# Reading the interface between a minibinder and a CheY-like receiver domain

The binder covered a patch of helices and loops on the CheY-like receiver domain of a response regulator, a protein that also has a winged-helix DNA-binding domain. This surface combined acidic side chains with nonpolar ones, including a proline-containing loop.

Target sequence: MPSILVIEDDDAIQSLVEDALNEGGFETAVASTGEEAVTLLKGGVATYRGLVTDINLLGRFNGWEVARAAREVDPSFPVVYMSGVAADEWRVQGVPNSIMLQKPFAPVQLVTAVSHLLNGCLSPKAPDAPSG

Starting binder, 84 residues: SRRRVRAQLEALLREIEEAKRADFSPEEKLEFLDIVFGLAAFLRDRHEAAEAAGEGAAEDEAVTPEEIEALVREVERLAFLFAQ

Predicted starting complex, target first:
């Protein structure tokens, strides 16, 4: 069964995200850098059913760039961003039909976001409509 | 494991400290409080389920159940103070 690829360089936050997704019934795979994530996606995006990524990653690739790499292979690839920043940057840099969760977020918010994107029957909001 | 849960709770404490730098409206502070209490409850429930299912794991002996409970209370207390 394809996994949710989780990209987070903080081990404790990575494990929290995995625990939340596992409780929601999703299998997870992890990457600690944007470079690792891009390598995994290029090696077979069909291995993964969605991406949950922090935006500020150590190394050369941030979460915005990883999401774009996924969308170059699969233009509708599900993307959830985890952010400590305001929604304005997501509106500019986020891929279309993605979801941004501002940290901290509840486990149910993460599972709901991933489920909504994967079920496809309800299109997520576009990133350029973040106003409340 | 208790070590894993401790690390997760300590990360949540860091998130609360970062939130003090943000300019939250009163409504946003209440939402933050609900989220933090929900996360703390989630971590407490996972810890308690692990204790009930398989107490005595050797790799967890350096972290006591008492330490986990104290961290949960600290997270809840600091989130409440932030929301004042």
């Amino acid at each position: 069964m394809p996994s949710i690829l989780v990209i987070e360089d903080d081990d404790a936050i990575q494990s929290l995200v995995e625990d939340a997704l596992n409780e929601g019934g999703f299998e997870t795979a992890v990457a600690s850098t944007g470079e690792e994530a891009v390598t995994l996606l290029k090696g077979g995006v069909a291995t993964y059913r969605g991406l949950v990524t922090d935006i500020n990653l150590l190394g050369r690739f941030n979460g915005w760039e990883v999401a774009r790499a996924a969308r170059e292979v699969d233009p509708s690839f599900p993307v959830v961003y985890m952010s400590g920043v305001a929604a304005d940057e997501w509106r500019v840099q986020g891929v279309p039909n993605s979801i941004m969760l501002q940290k901290p977020f509840a486990p149910v918010q993460l599972v709901t976001a991933v489920s909504h994107l994967l079920n496809g029957c309800l299109s997520p909001k576009a990133p350029d409509a973040p106003s409340g | 494991s208790r070590r894993r849960v401790r690390a997760q709770l300590e990360a949540l404490l860091r998130e609360i400290e970062e939130a003090k730098r943000a300019d939250f409206s009163p409504e946003e502070k209440l939402e933050f409080l609900d989220i933090v209490f929900g996360l703390a409850a989630f971590l407490r429930d996972r810890h308690e389920a692990a204790e009930a299912a398989g107490e005595g794991a050797a790799e967890d002996e350096a972290v006591t159940p008492e330490e986990i409970e104290a961290l949960v209370r600290e997270v809840e207390r600091l989130a409440f103070l932030f929301a004042q």

All structures and outcomes described here were computed predictions, unverified by experiment.

At the start, the binder's first helix ran past target Asp10, Ser15, Leu16, Asp19 and Lys103. Its second helix covered the target loop from Pro104 to Pro107, along with Asp19, Ala20 and Glu23. Each trial made one edit to the current lead, meaning the best binder so far, and was judged against it.

## 1. R14K

R14K was predicted to make the binder looser than the starting design and was dropped. Binder Arg14, on the first helix, had formed a salt bridge with target Asp10. The variant could not be placed reliably, so its contacts were unknown. Lysine keeps the positive charge, which suggested that arginine's reach or its broad hydrogen-bonding tip also mattered.

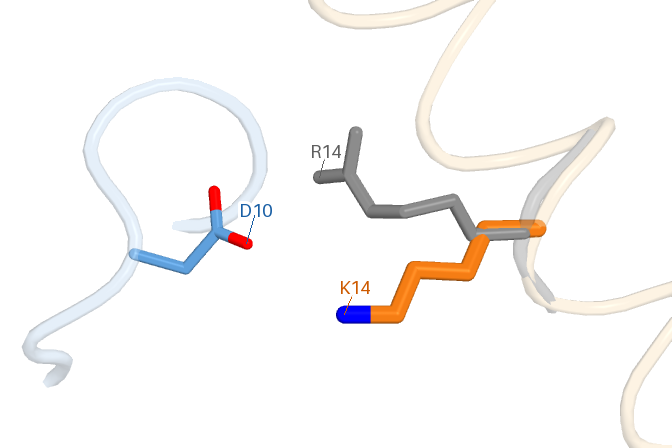
R14K overlaid on the earlier pose near target Asp10, with the old side chain gray, the new one orange and the target blue. Here and below, any dashes link polar atoms that lie close in one sampled model; some don't hold up in repeat predictions, and the text doesn't count them.

## 2. E15D

E15D was a strongly affinity-reducing change in the model and was set aside. Binder Glu15, on the first helix, had rested against target Lys103, and no dependable arrangement emerged for the variant. Aspartate carries the same charge on a chain one carbon shorter, so lost reach was a plausible cause.

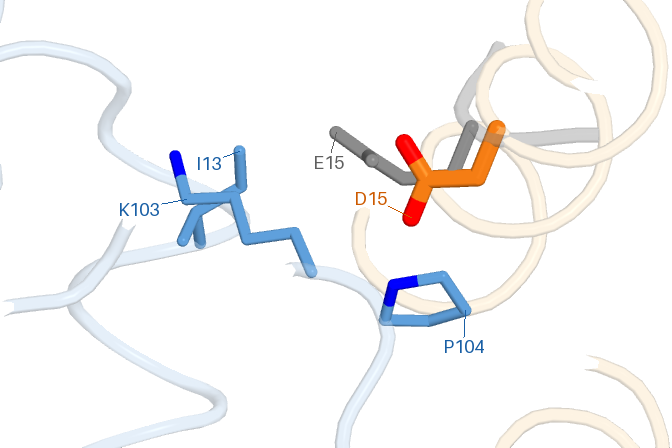
E15D overlaid on the earlier pose, with target Ile13, Lys103 and Pro104.

## 3. Q8Y

With Q8Y in place, the modelled binder fell far short of the current lead, which stood. Binder Gln8, on the first helix, had hydrogen-bonded to target Ser15 and Asp19 while lying against Leu16. The variant's placement was uncertain, but a large, rigid ring probably could not reproduce the bonds of glutamine's amide.

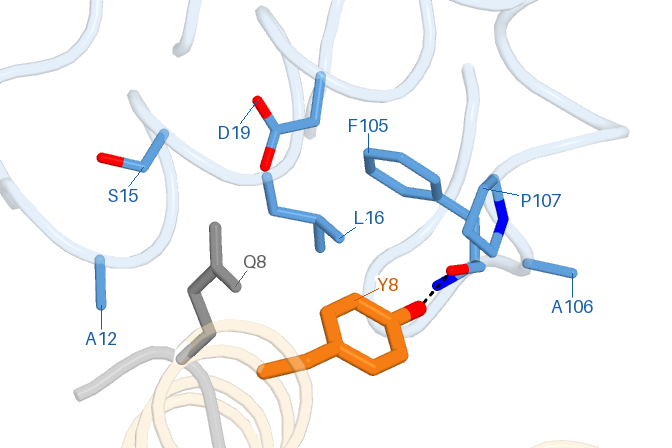
Q8Y with target Ser15, Leu16, Asp19 and nearby residues.

## 4. R46Q

Following R46Q, predicted binding was severely impaired, and arginine stayed. Binder Arg46, on the second helix, had leaned on target Asp19 and formed salt bridges with both it and Glu23. The variant gave no trustworthy complex. Glutamine is shorter and neutral, so it presumably forfeited that attraction to the acidic patch.

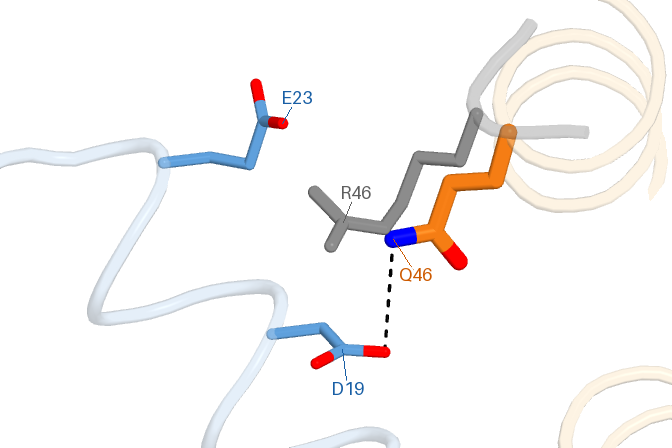
R46Q with target Asp19 and Glu23.

## 5. E15N

E15N was predicted to give a much looser binder and was rejected. Whether binder Asn15 could keep glutamate's contact with target Lys103 was unresolved, because the variant's position was unclear. Asparagine and aspartate differ in charge but are both shorter than glutamate, which again pointed toward length.

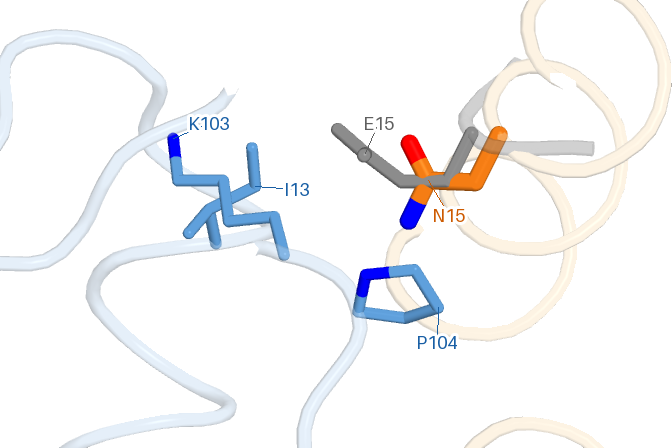
E15N overlaid on the earlier pose, with target Ile13, Lys103 and Pro104.

## 6. A7R

A7R was roughly affinity-neutral in the prediction, and the current lead kept its alanine. Binder Ala7, on the first helix, only grazed target Ala12, and arginine did the same. An added positive charge apparently offered little without an acidic partner.

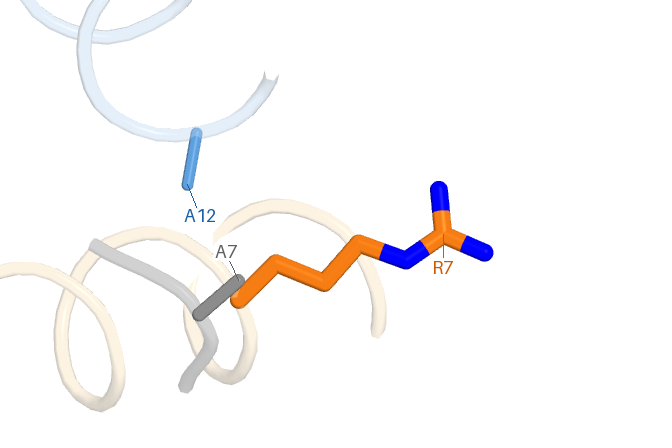
A7R with target Ala12.

## 7. F42M

With F42M in place, the binder was expected to underperform the current lead, so the edit was discarded. Binder Phe42, on the second helix, had spread across target Asp19, Ala20, Glu23 and Pro107. Methionine's contacts could not be established. Although hydrophobic, its flexible chain probably made a poor substitute for a broad, flat ring.

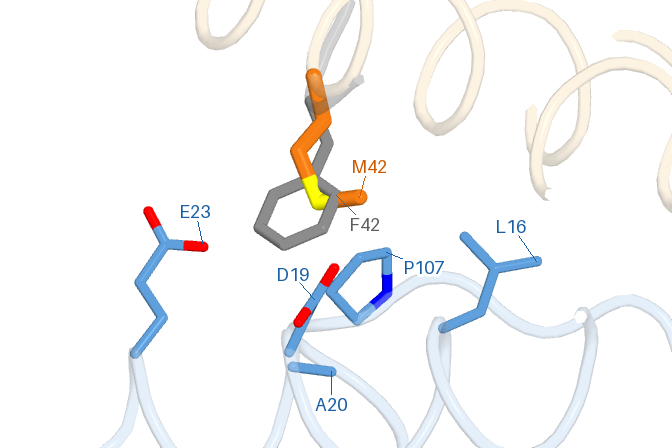
F42M with target Leu16, Asp19, Ala20, Glu23 and Pro107.

## 8. F42L

Following F42L, the modelled complex showed greatly impaired binding, and phenylalanine remained. This variant also lacked a reliable position on the target. Together, the methionine and leucine results suggested that binder position 42 needed the ring's size and shape to span the target's helix and loop.

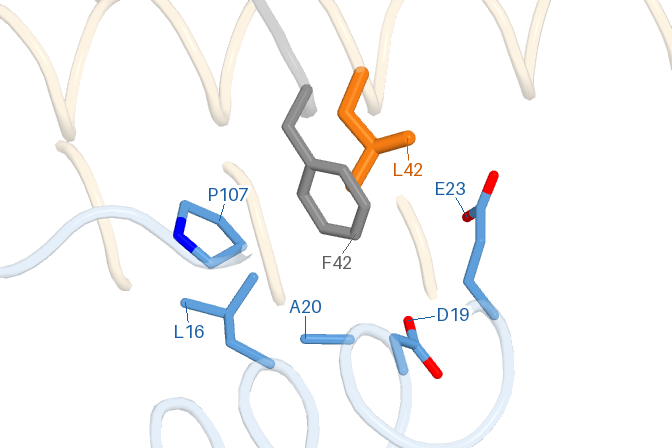
F42L with target Leu16, Asp19, Ala20, Glu23 and Pro107.

## 9. I35E

I35E was predicted to loosen binding greatly and was not kept. Binder Ile35, on the second helix, had nestled against target Pro104 and Phe105. The model left the variant's contacts unsettled. Burying a carboxylate against nonpolar residues strips away its water without supplying a partner, a likely cost here.

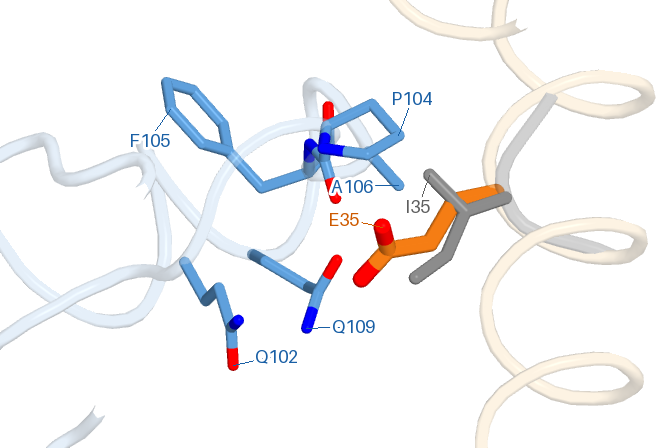
I35E overlaid on the earlier pose, with target Pro104, Phe105 and their neighbours.

## 10. L39F

L39F was computed to reduce affinity sharply, leaving the current lead unchanged. Binder Leu39, on the second helix, had fitted against target Ala106 and Pro107. No convincing arrangement was found with phenylalanine, whose larger ring may have crowded the loop.

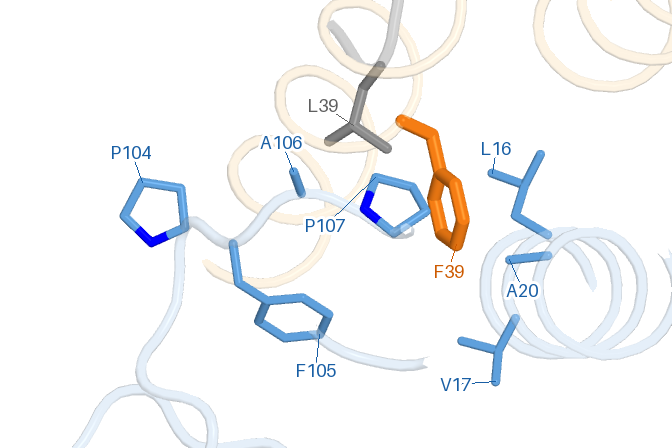
L39F with target Leu16, Ala106, Pro107 and surrounding residues.

## 11. Q8I

With Q8I in place, the binder trailed the current lead by a wide predicted margin, so glutamine stayed. The variant's geometry was uncertain, but isoleucine's side chain cannot make the hydrogen bonds that binder Gln8 had made to target Ser15 and Asp19. As with tyrosine, losing a well-placed amide seemed the likely problem.

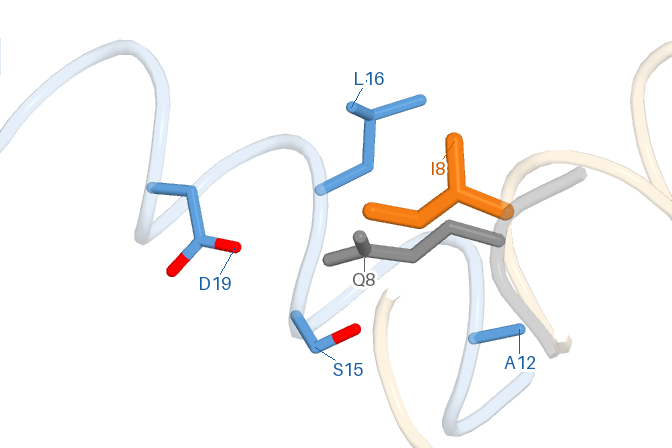
Q8I overlaid on the earlier pose, with target Ala12, Ser15, Leu16 and Asp19.

## 12. D45R

Following D45R, the complex showed improved predicted binding, and the variant became the current lead. Binder Asp45, on the second helix, had made no consistent contact with the target, whereas Arg45 formed a salt bridge with target Glu23. Binder Leu43 also came to rest against target Leu16. Unlike the arginine tried at binder position 7, this one found an acidic partner, which probably contributed to the gain.

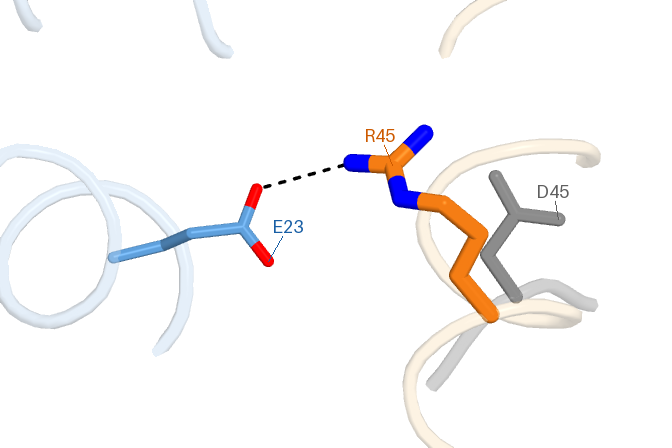
D45R with target Glu23.

## 13. A11I

A11I was predicted to make the binder far looser than the current lead and was dropped. Binder Ala11, on the first helix, had lightly brushed target Ala12 and Ile13, and the variant could not be positioned with confidence. Isoleucine branches right beside the backbone, where there may have been little room.

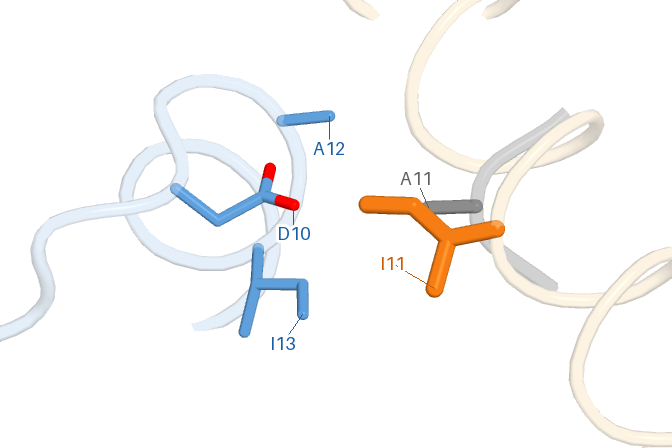
A11I overlaid on the earlier pose, with target Asp10, Ala12 and Ile13.

## 14. V36I

V36I was an affinity-enhancing change in the model and joined D45R in the current lead. Binder Val36, on the second helix, had lacked a stable target contact, while Ile36 reached target Pro104. One extra carbon seemed enough to close a gap against the nonpolar proline ring.

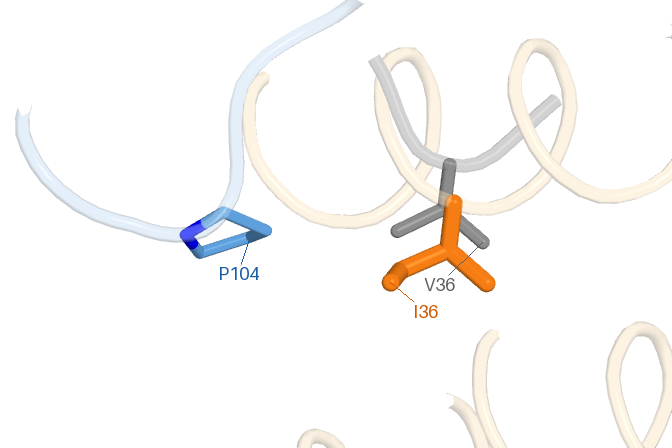
V36I with target Pro104.

## 15. F32Y

With F32Y in place, the binder was predicted to underperform the current lead, which kept phenylalanine. Either ring at this second-helix position lay against target Pro104, but the variant lost the salt bridge between binder Arg46 and target Glu23. The local contacts did not explain how an added hydroxyl led to that distant loss.

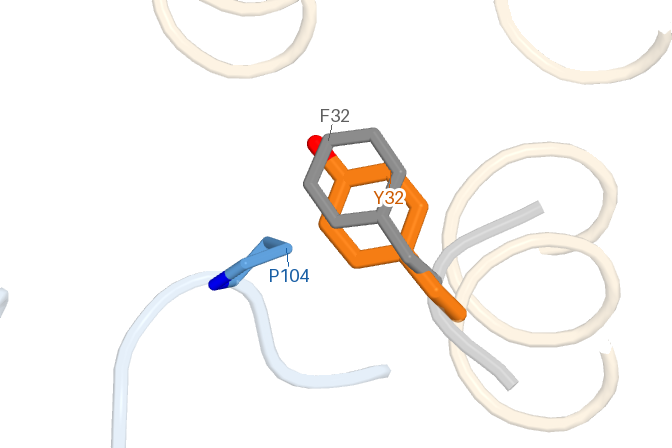
F32Y with target Pro104.

## 16. A11Y

Following A11Y, predicted binding improved greatly, and the edit was carried forward with D45R and V36I. In the current lead, binder Ala11 had rested on target Ile13, whereas Tyr11 covered both Ile13 and Leu16. Elsewhere, binder Arg4 gained a salt bridge with target Glu18, binder Glu15 met target Pro104, and binder Leu39 regained contact with target Ala106.

Tyrosine carries its bulk farther from the backbone than isoleucine does. That may have let it reach the nonpolar surface without crowding, while helping the rest of the interface settle.

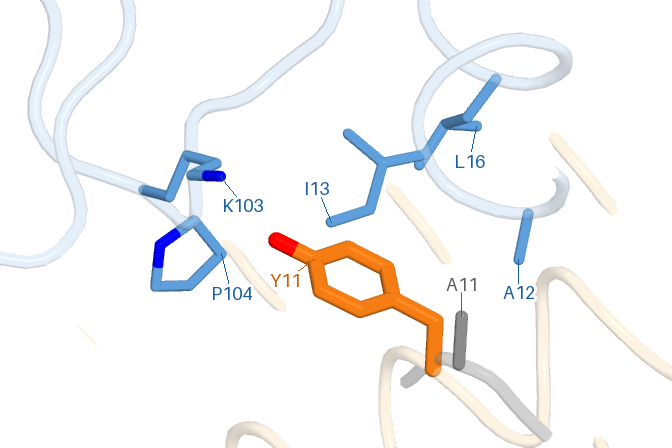
A11Y with target Ala12, Ile13, Leu16, Lys103 and Pro104.

## 17. R46E

R46E was expected to give a looser binder and was rejected. Binder Arg46 had paired with target Asp19 and Glu23, whereas Glu46 put a negative charge close to Glu23. Binder Arg4 also lost its salt bridge to target Glu18, and binder Gln8 its hydrogen bond to the backbone of target Ser15. Read alongside R46Q, this supported a need for positive charge here.

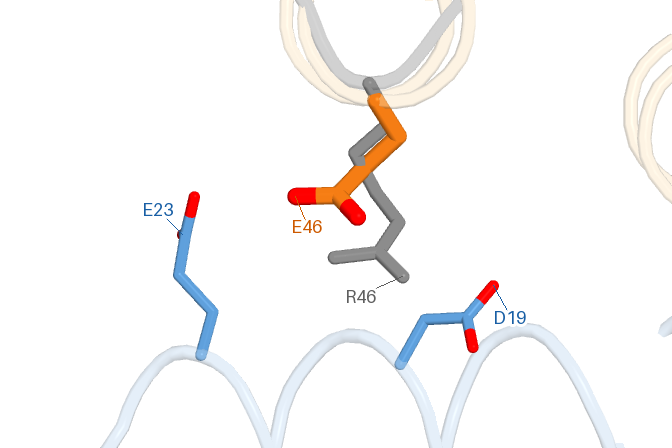
R46E with target Asp19 and Glu23.

## 18. Y11M

Y11M was modelled as a strongly affinity-reducing change, so tyrosine stayed. Binder Met11 touched target Ala12 and Ile13 but no longer reached Leu16, and binder Glu15 lost contact with target Pro104. Of the residues tried here, only tyrosine was seen to span Ile13 and Leu16, suggesting that its rigid ring supplied coverage a flexible chain could not.

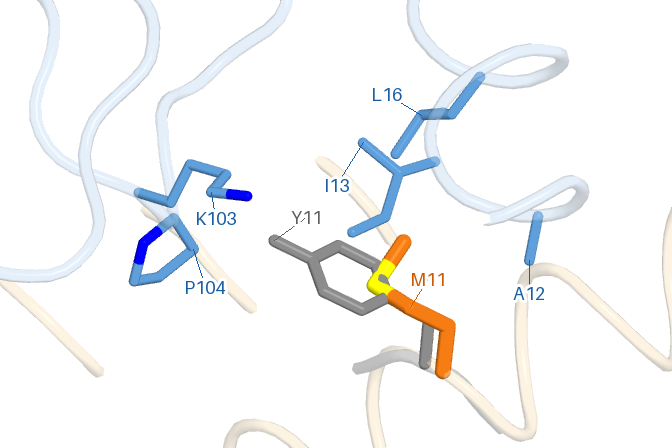
Y11M with target Ala12, Ile13, Leu16, Lys103 and Pro104.

## What this target wants from a binder

The best design overall carried A11Y, V36I and D45R. It was predicted to bind far better than the start, with a confidently modelled interface.

Final binder: SRRRVRAQLEYLLREIEEAKRADFSPEEKLEFLDIIFGLAAFLRRRHEAAEAAGEGAAEDEAVTPEEIEALVREVERLAFLFAQ

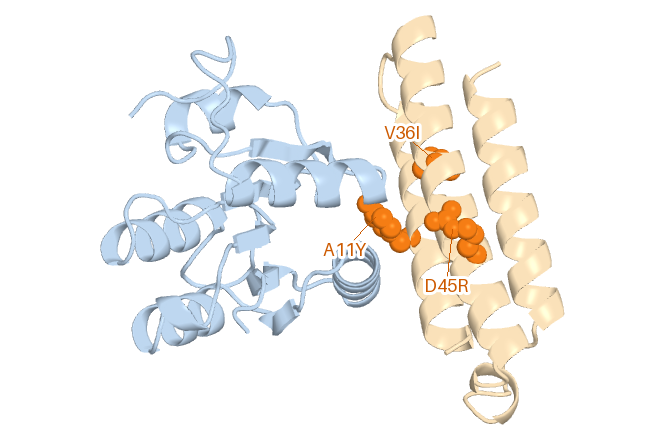
The whole final complex, with the target pale blue, the binder pale orange and the side chains changed by A11Y, V36I and D45R as orange spheres.

The predictions favored closely fitted hydrophobic side chains over the target's nonpolar surface. Binder Tyr11 covered target Ile13 and Leu16, while binder Phe42 spanned the same helix and target Pro107, with binder Leu39 and Leu43 also meeting Leu16. Binder Phe32, Ile35, Ile36 and Leu39 lined the target loop from Pro104 to Pro107.

Around that core, they favored arginines facing the target's acids: binder Arg14 at Asp10, Arg45 at Glu23, and Arg46 at Asp19 and Glu23. Binder Arg4 paired with target Glu18 and Asp19, although it was never varied. They also favored glutamine's hydrogen-bonding amide at binder position 8 and glutamate's length at 15.

The binder changes to avoid, by these predictions, were replacing the rings at 11 or 42 with aliphatic chains, removing the amide at 8, shortening 14 or 15, and neutralizing or reversing the charge at 46. Along the target loop, they favored plain nonpolar side chains of the fitting size, with no hydroxyl at binder position 32, no acid at 35 and no bulky ring at 39.